Side-chain replacements in a minibinder against actin-related protein 2/3 complex subunit 5

The target was actin-related protein 2/3 complex subunit 5 from Cryptophyceae.

Target sequence: MPSEDEQHRVAIQAREKQVLQLLSRPSAALKAALTDPPYSAKSPDVRKSSMKVVVKAIQGVQEKEIAGVIDELSGEEQDVLMKYLYRGLEEVEACNSLLKWHAILTEKAGVGCIMRVLADRNKL

Starting binder sequence: NKKEKKIIKKIKKILKSLIEYTDDPEIIAVAAYELAKSMLARNGLDSDDEIKKIASKLAKELEEELGDSKDYLKELEKYIAKLEKQ

In silico complex, binder last:
Amino acid sequence: MPSEDEQHRVAIQAREKQVLQLLSRPSAALKAALTDPPYSAKSPDVRKSSMKVVVKAIQGVQEKEIAGVIDELSGEEQDVLMKYLYRGLEEVEACNSLLKWHAILTEKAGVGCIMRVLADRNKL
Amino acid sequence: NKKEKKIIKKIKKILKSLIEYTDDPEIIAVAAYELAKSMLARNGLDSDDEIKKIASKLAKELEEELGDSKDYLKELEKYIAKLEKQ
């Protein structure tokens, strides 16, 4: 039986392929990227790989489209997205795009989303 | 030390960005604590005392730098007290 980390690696690789096939449909690409977050992964590189898939989905979205894409997410998906945004902002590679997504998501989901994400035991 | 200074600098940038979207000091205090916990854990430095130290320093520096009359340290102490009751 493959380890839990290896199972996550395989799933994240499949998810990346799916996201790349969906980039012409940004809401679908992002929803796919947010699927099955690897909360149980023990290796930091698995968590980072998952975050990079989300960043690829985000990078495919024009600024004027961000609000509409967020509106198509469920509340649960919005909470997962916020977790990934904070994870990306922790990296040295964090960019203005992540801050812009964070701002628009905060406007729409409210500060309650931030409170839940920051206090949640399930971390990315 | 160098790792702690880098962590404080990065978290402060995030908190200043967040302040643009909320005037609730509780949110900022919670963010300071939880971001300190997360980033210290990546470096193996996440004792309860070290988390509280870094979060308190962030809260004090924000109060001094922004001058916005928000009591971030008071809200942080409330949050820590809540966690210790659990």
């Amino acid at each position: 039986m493959p380890s839990e980390d290896e199972q996550h690696r395989v799933a994240i690789q499949a998810r990346e392929k799916q996201v790349l096939q969906l980039l012409s449909r940004p809401s679908a690409a992002l929803k796919a990227a947010l699927t099955d977050p690897p909360y149980s992964a023990k290796s930091p590189d698995v968590r980072k790989s998952s975050m990079k898939v989300v960043v690829k989905a985000i990078q495919g979205v024009q600024e004027k489209e961000i609000a509409g894409v967020i509106d198509e997410l469920s509340g649960e998906e919005q909470d997962v997205l916020m977790k990934y945004l904070y994870r990306g902002l922790e990296e040295v590679e964090a960019c203005n795009s992540l801050l812009k997504w964070h701002a628009i998501l905060t406007e729409k989901a409210g500060v309650g989303c931030i409170m839940r994400v920051l206090a949640d035991r399930n971390k990315l | 030390n160098k790792k702690e200074k880098k962590i404080i600098k990065k978290i402060k940038k995030i908190l200043k960005s967040l302040i643009e979207y909320t005037d609730d000091p509780e949110i900022i205090a919670v963010a300071a604590y939880e971001l300190a916990k997360s980033m210290l854990a990546r470096n193996g430095l996440d004792s309860d005392d070290e988390i509280k130290k870094i979060a308190s320093k962030l809260a004090k520096e924000l109060e001094e730098e922004l001058g916005d009359s928000k009591d971030y340290l008071k809200e942080l102490e409330k949050y820590i007290a809540k966690l210790e009751k659990q």

All structures and outcomes described here were computed, and remain predictions untested by experiment.

The first step made two replacements in the binder, L18Y and I27T. L18, in helix 1, grazed the target's I114, while I27, in helix 2, lay against the target's V111 and M115. The pair was predicted to impair binding. No reliable pose emerged, so neither replacement could be judged separately, and the starting design remained the running best.

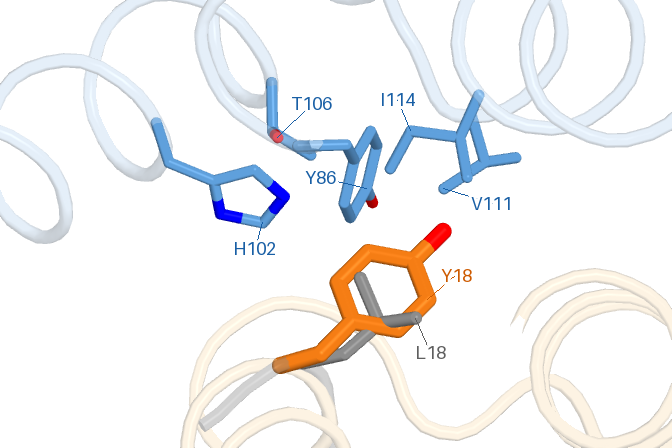
L18Y near the target's H102, T106 and I114, with the old side chain gray, the new one orange and target residues blue. The close-ups each come from a single predicted structure, whose polar contacts are dashed; some don't hold up in repeat predictions, and the text doesn't count them.

Next came K10E. K10, in helix 1, rested on the target's E90 and hydrogen-bonded to its backbone. Introduced into this binder, K10E was a predicted setback. The variant had no convincing placement. Glutamate cannot donate lysine's hydrogen bond, and its charge was probably unwelcome near the target's acidic E90 and E91.

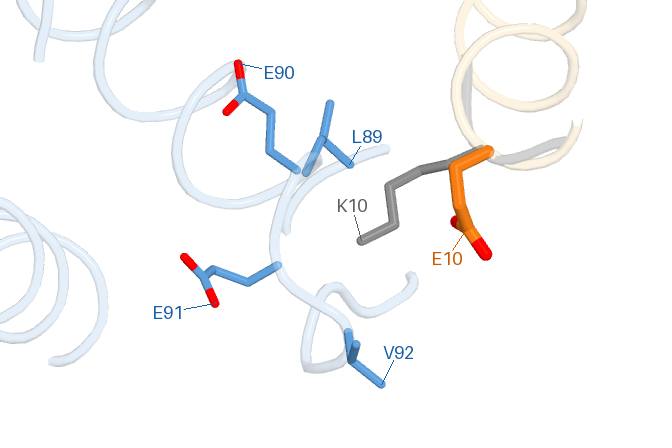
K10E beside the target's L89, E90, E91 and V92.

L35V and S38Q altered helix 2, where L35 touched the target's L118 and S38 hydrogen-bonded to the target's E90. It seemed from the modelling that this variant bound less strongly than the running best. Its position on the target was uncertain. Valine may have fallen short of L118, or glutamine may have been too long for serine's hydrogen bond.

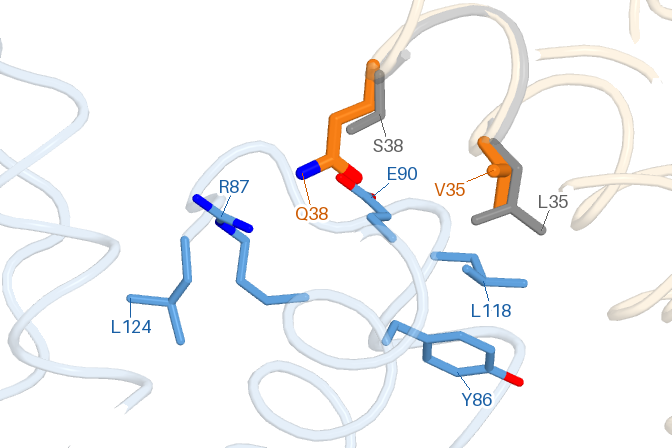
L35V and S38Q near the target's Y86, E90 and L118.

L18Y was then made alone, again replacing the leucine that just reached the target's I114. It was predicted to weaken binding. Once more there was no dependable pose, so the tyrosine was unfavorable even without I27T. Its ring was perhaps too bulky for this site.

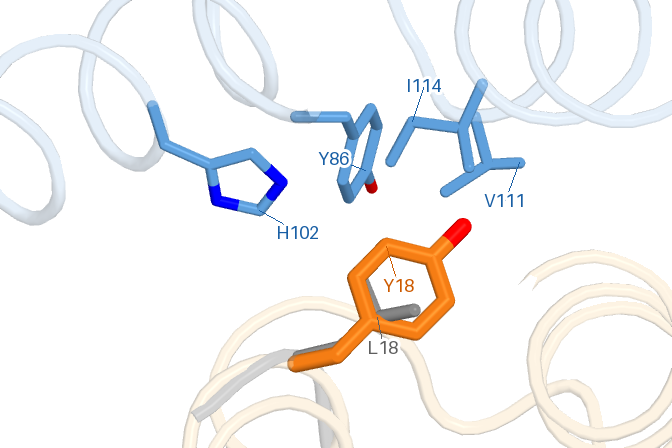
L18Y among the target's Y86, H102, V111 and I114.

V30F and M39F put two aromatic rings on helix 2. V30 had packed against the target's M115, and M39 against the target's E90. Together they were a large improvement in predicted binding, and both were carried forward. F30 covered the target's L118 as well as M115, while F39 stayed on E90. Nearby, the binder's R42 gained a hydrogen bond to the backbone of the target's L124. Burying more nonpolar surface plausibly helped, although the gain could not be assigned to either ring.

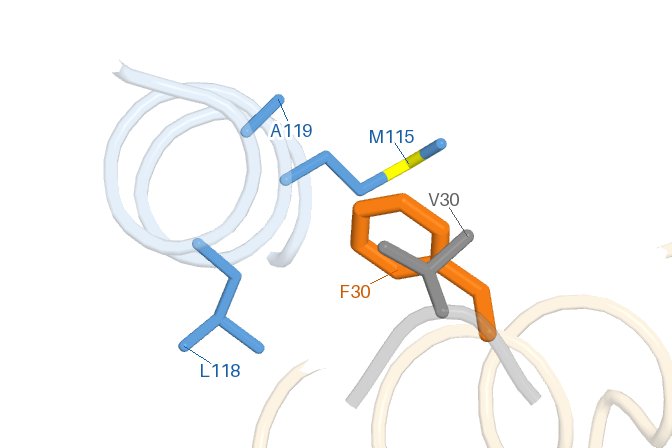
V30F beside the target's M115, L118 and A119.

The following step combined I27E and A31I. I27 now touched only the target's V111, and A31 barely reached the target's L118. The variant was predicted to bind more strongly and became the running best. I31 lay across the target's I114, M115 and L118, and E27 rested on M115. The binder's K10 also moved its hydrogen bond to the backbone of the target's L89. Isoleucine probably filled space that alanine had left empty, though it was not tested alone.

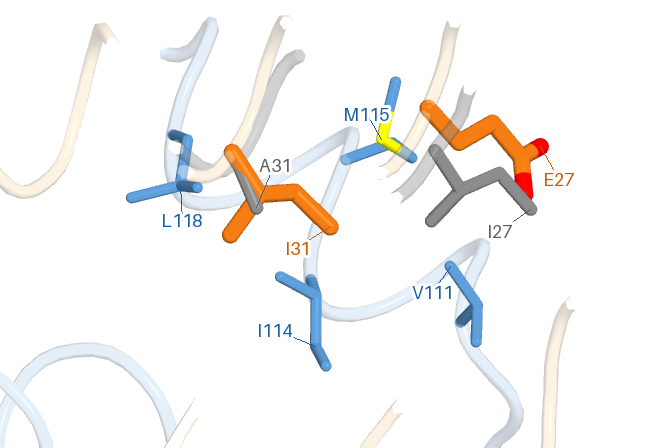
A31I and I27E against the target's V111, I114, M115 and L118.

T22Y was paired with the reversion F30V. T22, in the loop after helix 1, touched the target's V111, and F30 spanned the target's M115 and L118. This pair was predicted to impair binding severely. Y22 hardly met V111, and V30 retained only M115. Both positions thus lost nonpolar packing, and either loss could have contributed.

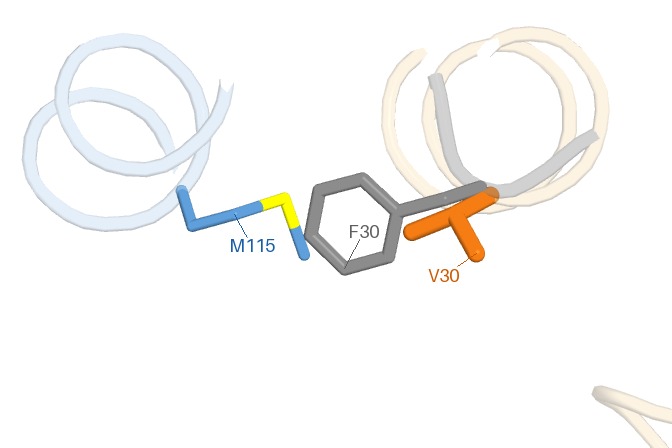
F30V next to the target's M115.

Y21E and E34I followed. Y21 lay on the target's T106 and E107, and E34 on the target's L118. In the prediction, the two were a major setback, and no credible complex formed. Glutamate at position 21 would have removed a broad ring and brought negative charge toward E107, a possible cause that could not be separated from the effect of E34I.

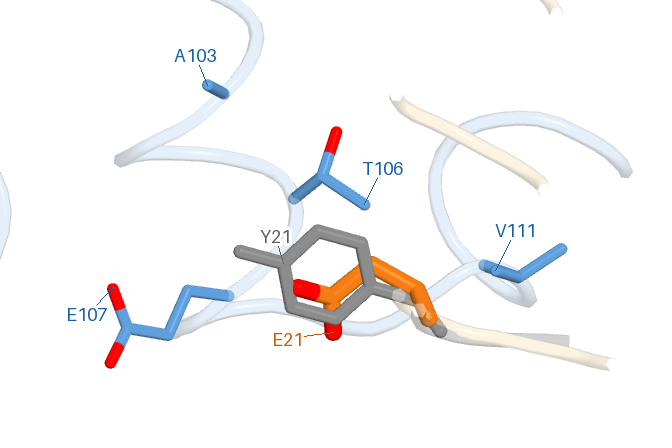
Y21E near the target's A103, T106, E107 and V111.

E27Q removed the charge from a side chain that leaned on the target's M115. The variant was expected to bind about as strongly as the running best, which kept E27. Q27 made the same contact, suggesting that the charge mattered little here.

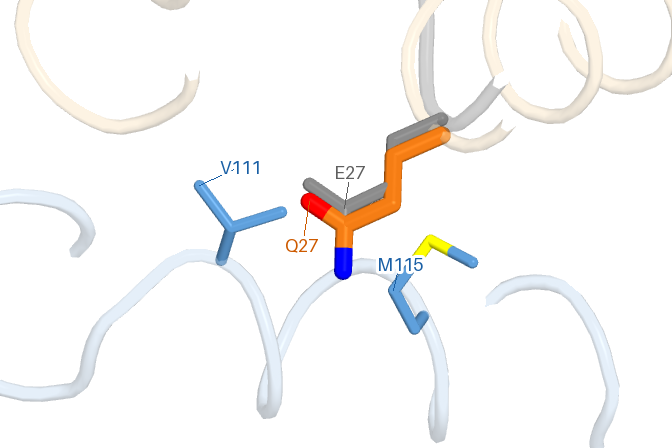
E27Q beside the target's V111 and M115.

L18F and R42Y were made together. L18 by now touched the target's H102, T106 and I114. R42 formed a salt bridge with the target's E90, although it also lay close to the target's positively charged R87. The pair greatly impaired predicted binding. F18 exchanged H102 for the target's V111, while Y42 hydrogen-bonded to the target's R87 and E91. These new contacts apparently did not make up for the lost salt bridge, for crowding at position 18, or for both.

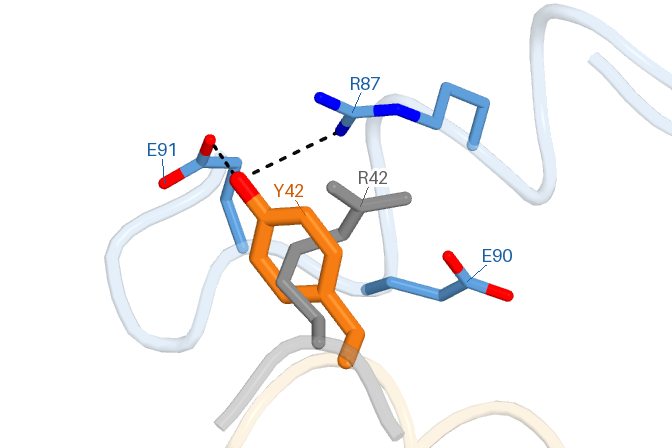
R42Y among the target's R87, E90 and E91.

F30H and L35E made two nonpolar positions polar. F30 covered the target's M115 and L118, and L35 sat against the target's Y86 and L118. Introduced into this binder, they were a severe predicted setback. The variant found no trustworthy pose. Polar groups must shed water to enter a nonpolar patch, and this one probably offered little in return.

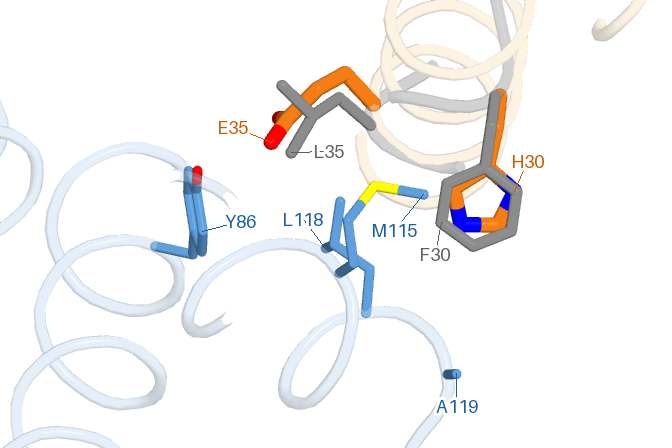
F30H and L35E near the target's Y86, M115, L118 and A119.

Another step joined K6L with F30D. K6, in helix 1, formed a salt bridge with the target's E93, and F30 packed against the target's M115 and L118. It seemed from the model that this variant bound less strongly than the running best. L6 made no lasting contact, and D30 touched only M115. The lost charge pair and the lost cover over L118 were both plausible causes.

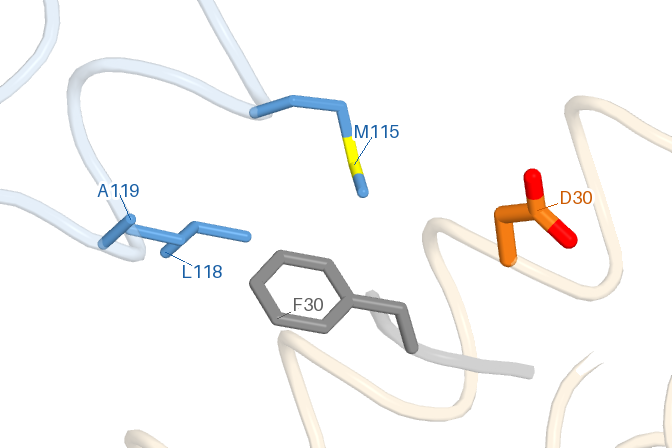
F30D beside the target's M115, L118 and A119.

L18K was then combined with L35E. L18 contacted the target's H102, T106 and I114, and L35 the target's Y86 and L118. The combination was predicted to weaken binding sharply, and it could not be placed with confidence. Each replacement put a charge where a leucine had packed, which was likely costly, but their separate effects remained unknown.

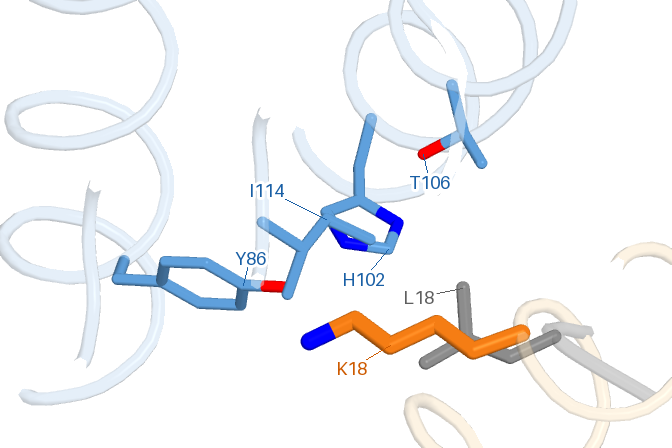
L18K among the target's Y86, H102, T106 and I114.

K13T shortened a helix 1 residue that only brushed the target's N96 and L99. It was a neutral change for predicted binding and was not kept. T13 still brushed L99. The binder's K10 and I14 lost some packing on the target's L89, while F30 reached the target's A119. Position 13 appeared to be peripheral.

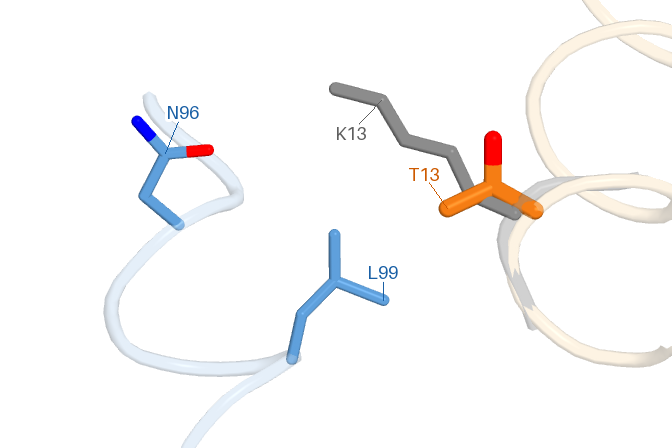
K13T near the target's N96 and L99.

S17T and T22V each made a small polar residue more hydrophobic. S17 scarcely touched the target's H102, and T22 rested on the target's V111. The variant was predicted to bind less strongly than the running best. T17 lightly touched the target's L99 and H102, V22 stayed on V111, and the binder's K10 left the target's L89 and C95. The contacts at the replaced positions did not explain the decline.

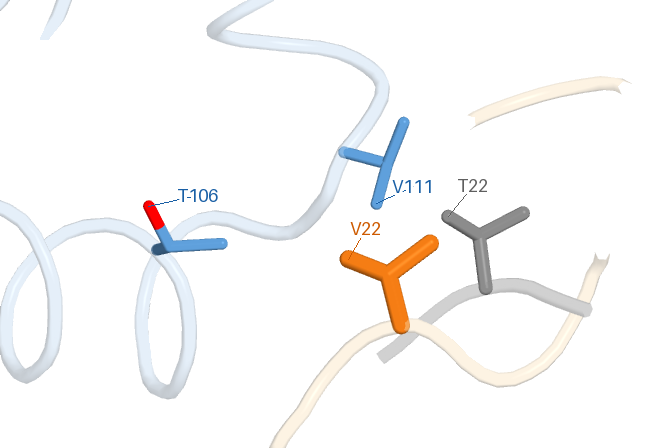
T22V beside the target's T106 and V111.

K6Y came with I31V. K6 paired with the target's E93, and I31 bridged the target's I114, M115 and L118. These replacements lowered predicted binding. Y6 hydrogen-bonded to the backbone of the target's V92 and E93 in place of the salt bridge. V31, one carbon smaller than isoleucine, reached only L118, and the binder's L18 lost the target's H102 and I114. Thinner nonpolar packing was a likely contributor, along with the missing charge.

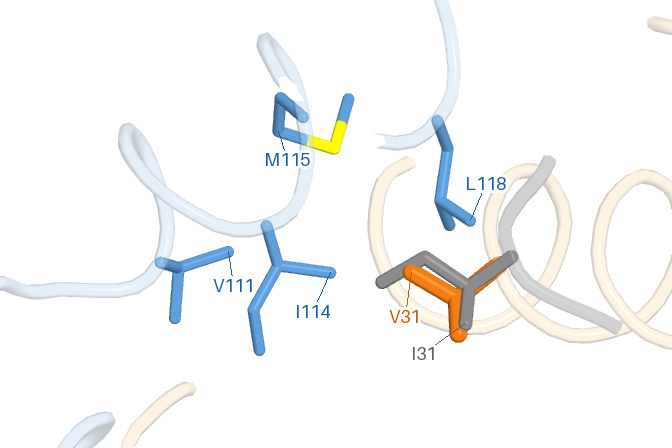
I31V against the target's V111, I114, M115 and L118.

K6I and L35I replaced the lysine paired with the target's E93 and the leucine on the target's Y86 and L118. Together they were a setback for modelled binding. I35 kept both of leucine's partners, whereas I6 merely packed against the target's V92. Every variant lacking K6 had fared worse, which suggested that its salt bridge was useful, although each carried a second replacement.

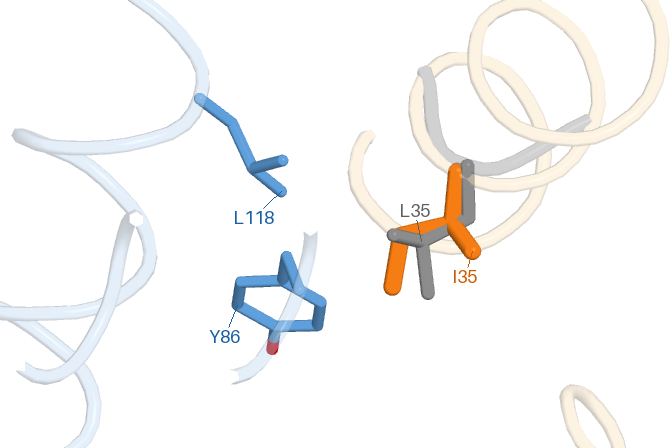
L35I beside the target's Y86 and L118.

L18V trimmed the leucine that touched the target's H102, T106 and I114. This variant was predicted to bind more strongly than the running best, and it was kept. V18 contacted only I114, so added contact at this position could not explain the gain. Since the larger tyrosine, phenylalanine and lysine had all appeared in weaker variants, a compact side chain may have let the helix settle more comfortably.

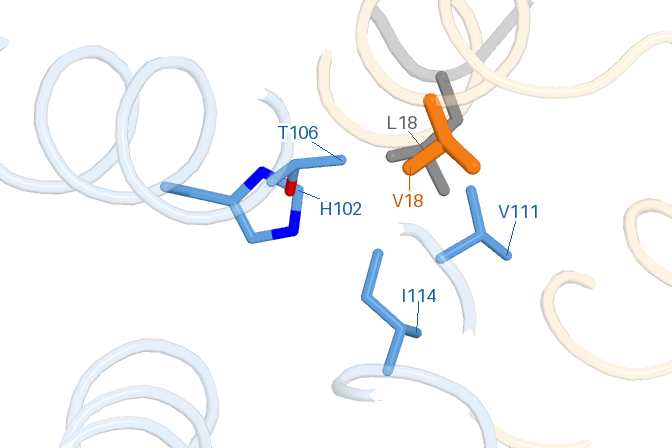
L18V among the target's H102, T106, V111 and I114.

The best design overall carried L18V, I27E, V30F, A31I and M39F. It had a confidently modelled interface and was predicted to bind far better than the starting design.

Final binder sequence: NKKEKKIIKKIKKILKSVIEYTDDPEEIAFIAYELAKSFLARNGLDSDDEIKKIASKLAKELEEELGDSKDYLKELEKYIAKLEKQ

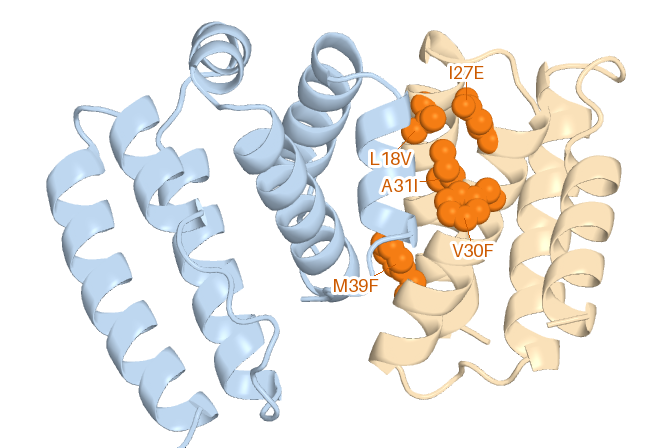
The final complex, with the target pale blue, the binder pale orange and the side chains that differ from the start as orange spheres.

The predictions favored close nonpolar cover of the target's I114, M115, L118 and Y86, supplied by the binder's F30, I31 and L35 and a compact V18. The binder's Y21 lay over the target's T106 and E107, and F39 over the target's L89 and E90. Around the target's acidic stretch from E90 to E93, they favored positive charges and hydrogen-bond donors: the binder's K6 paired with E93, K10 bonded to the target's backbone, and S38 and R42 engaged E90. Binder positions 13 and 27 tolerated the modest polar exchanges tried there.

The predictions disfavored an acid at binder position 10 and tyrosine at 18, each shown by a single replacement. With less certainty, because the replacements came in pairs, they also argued against polar or charged residues at 30 and 35, a charge at 18, smaller side chains at 30 and 31, and giving up K6, Y21 or R42.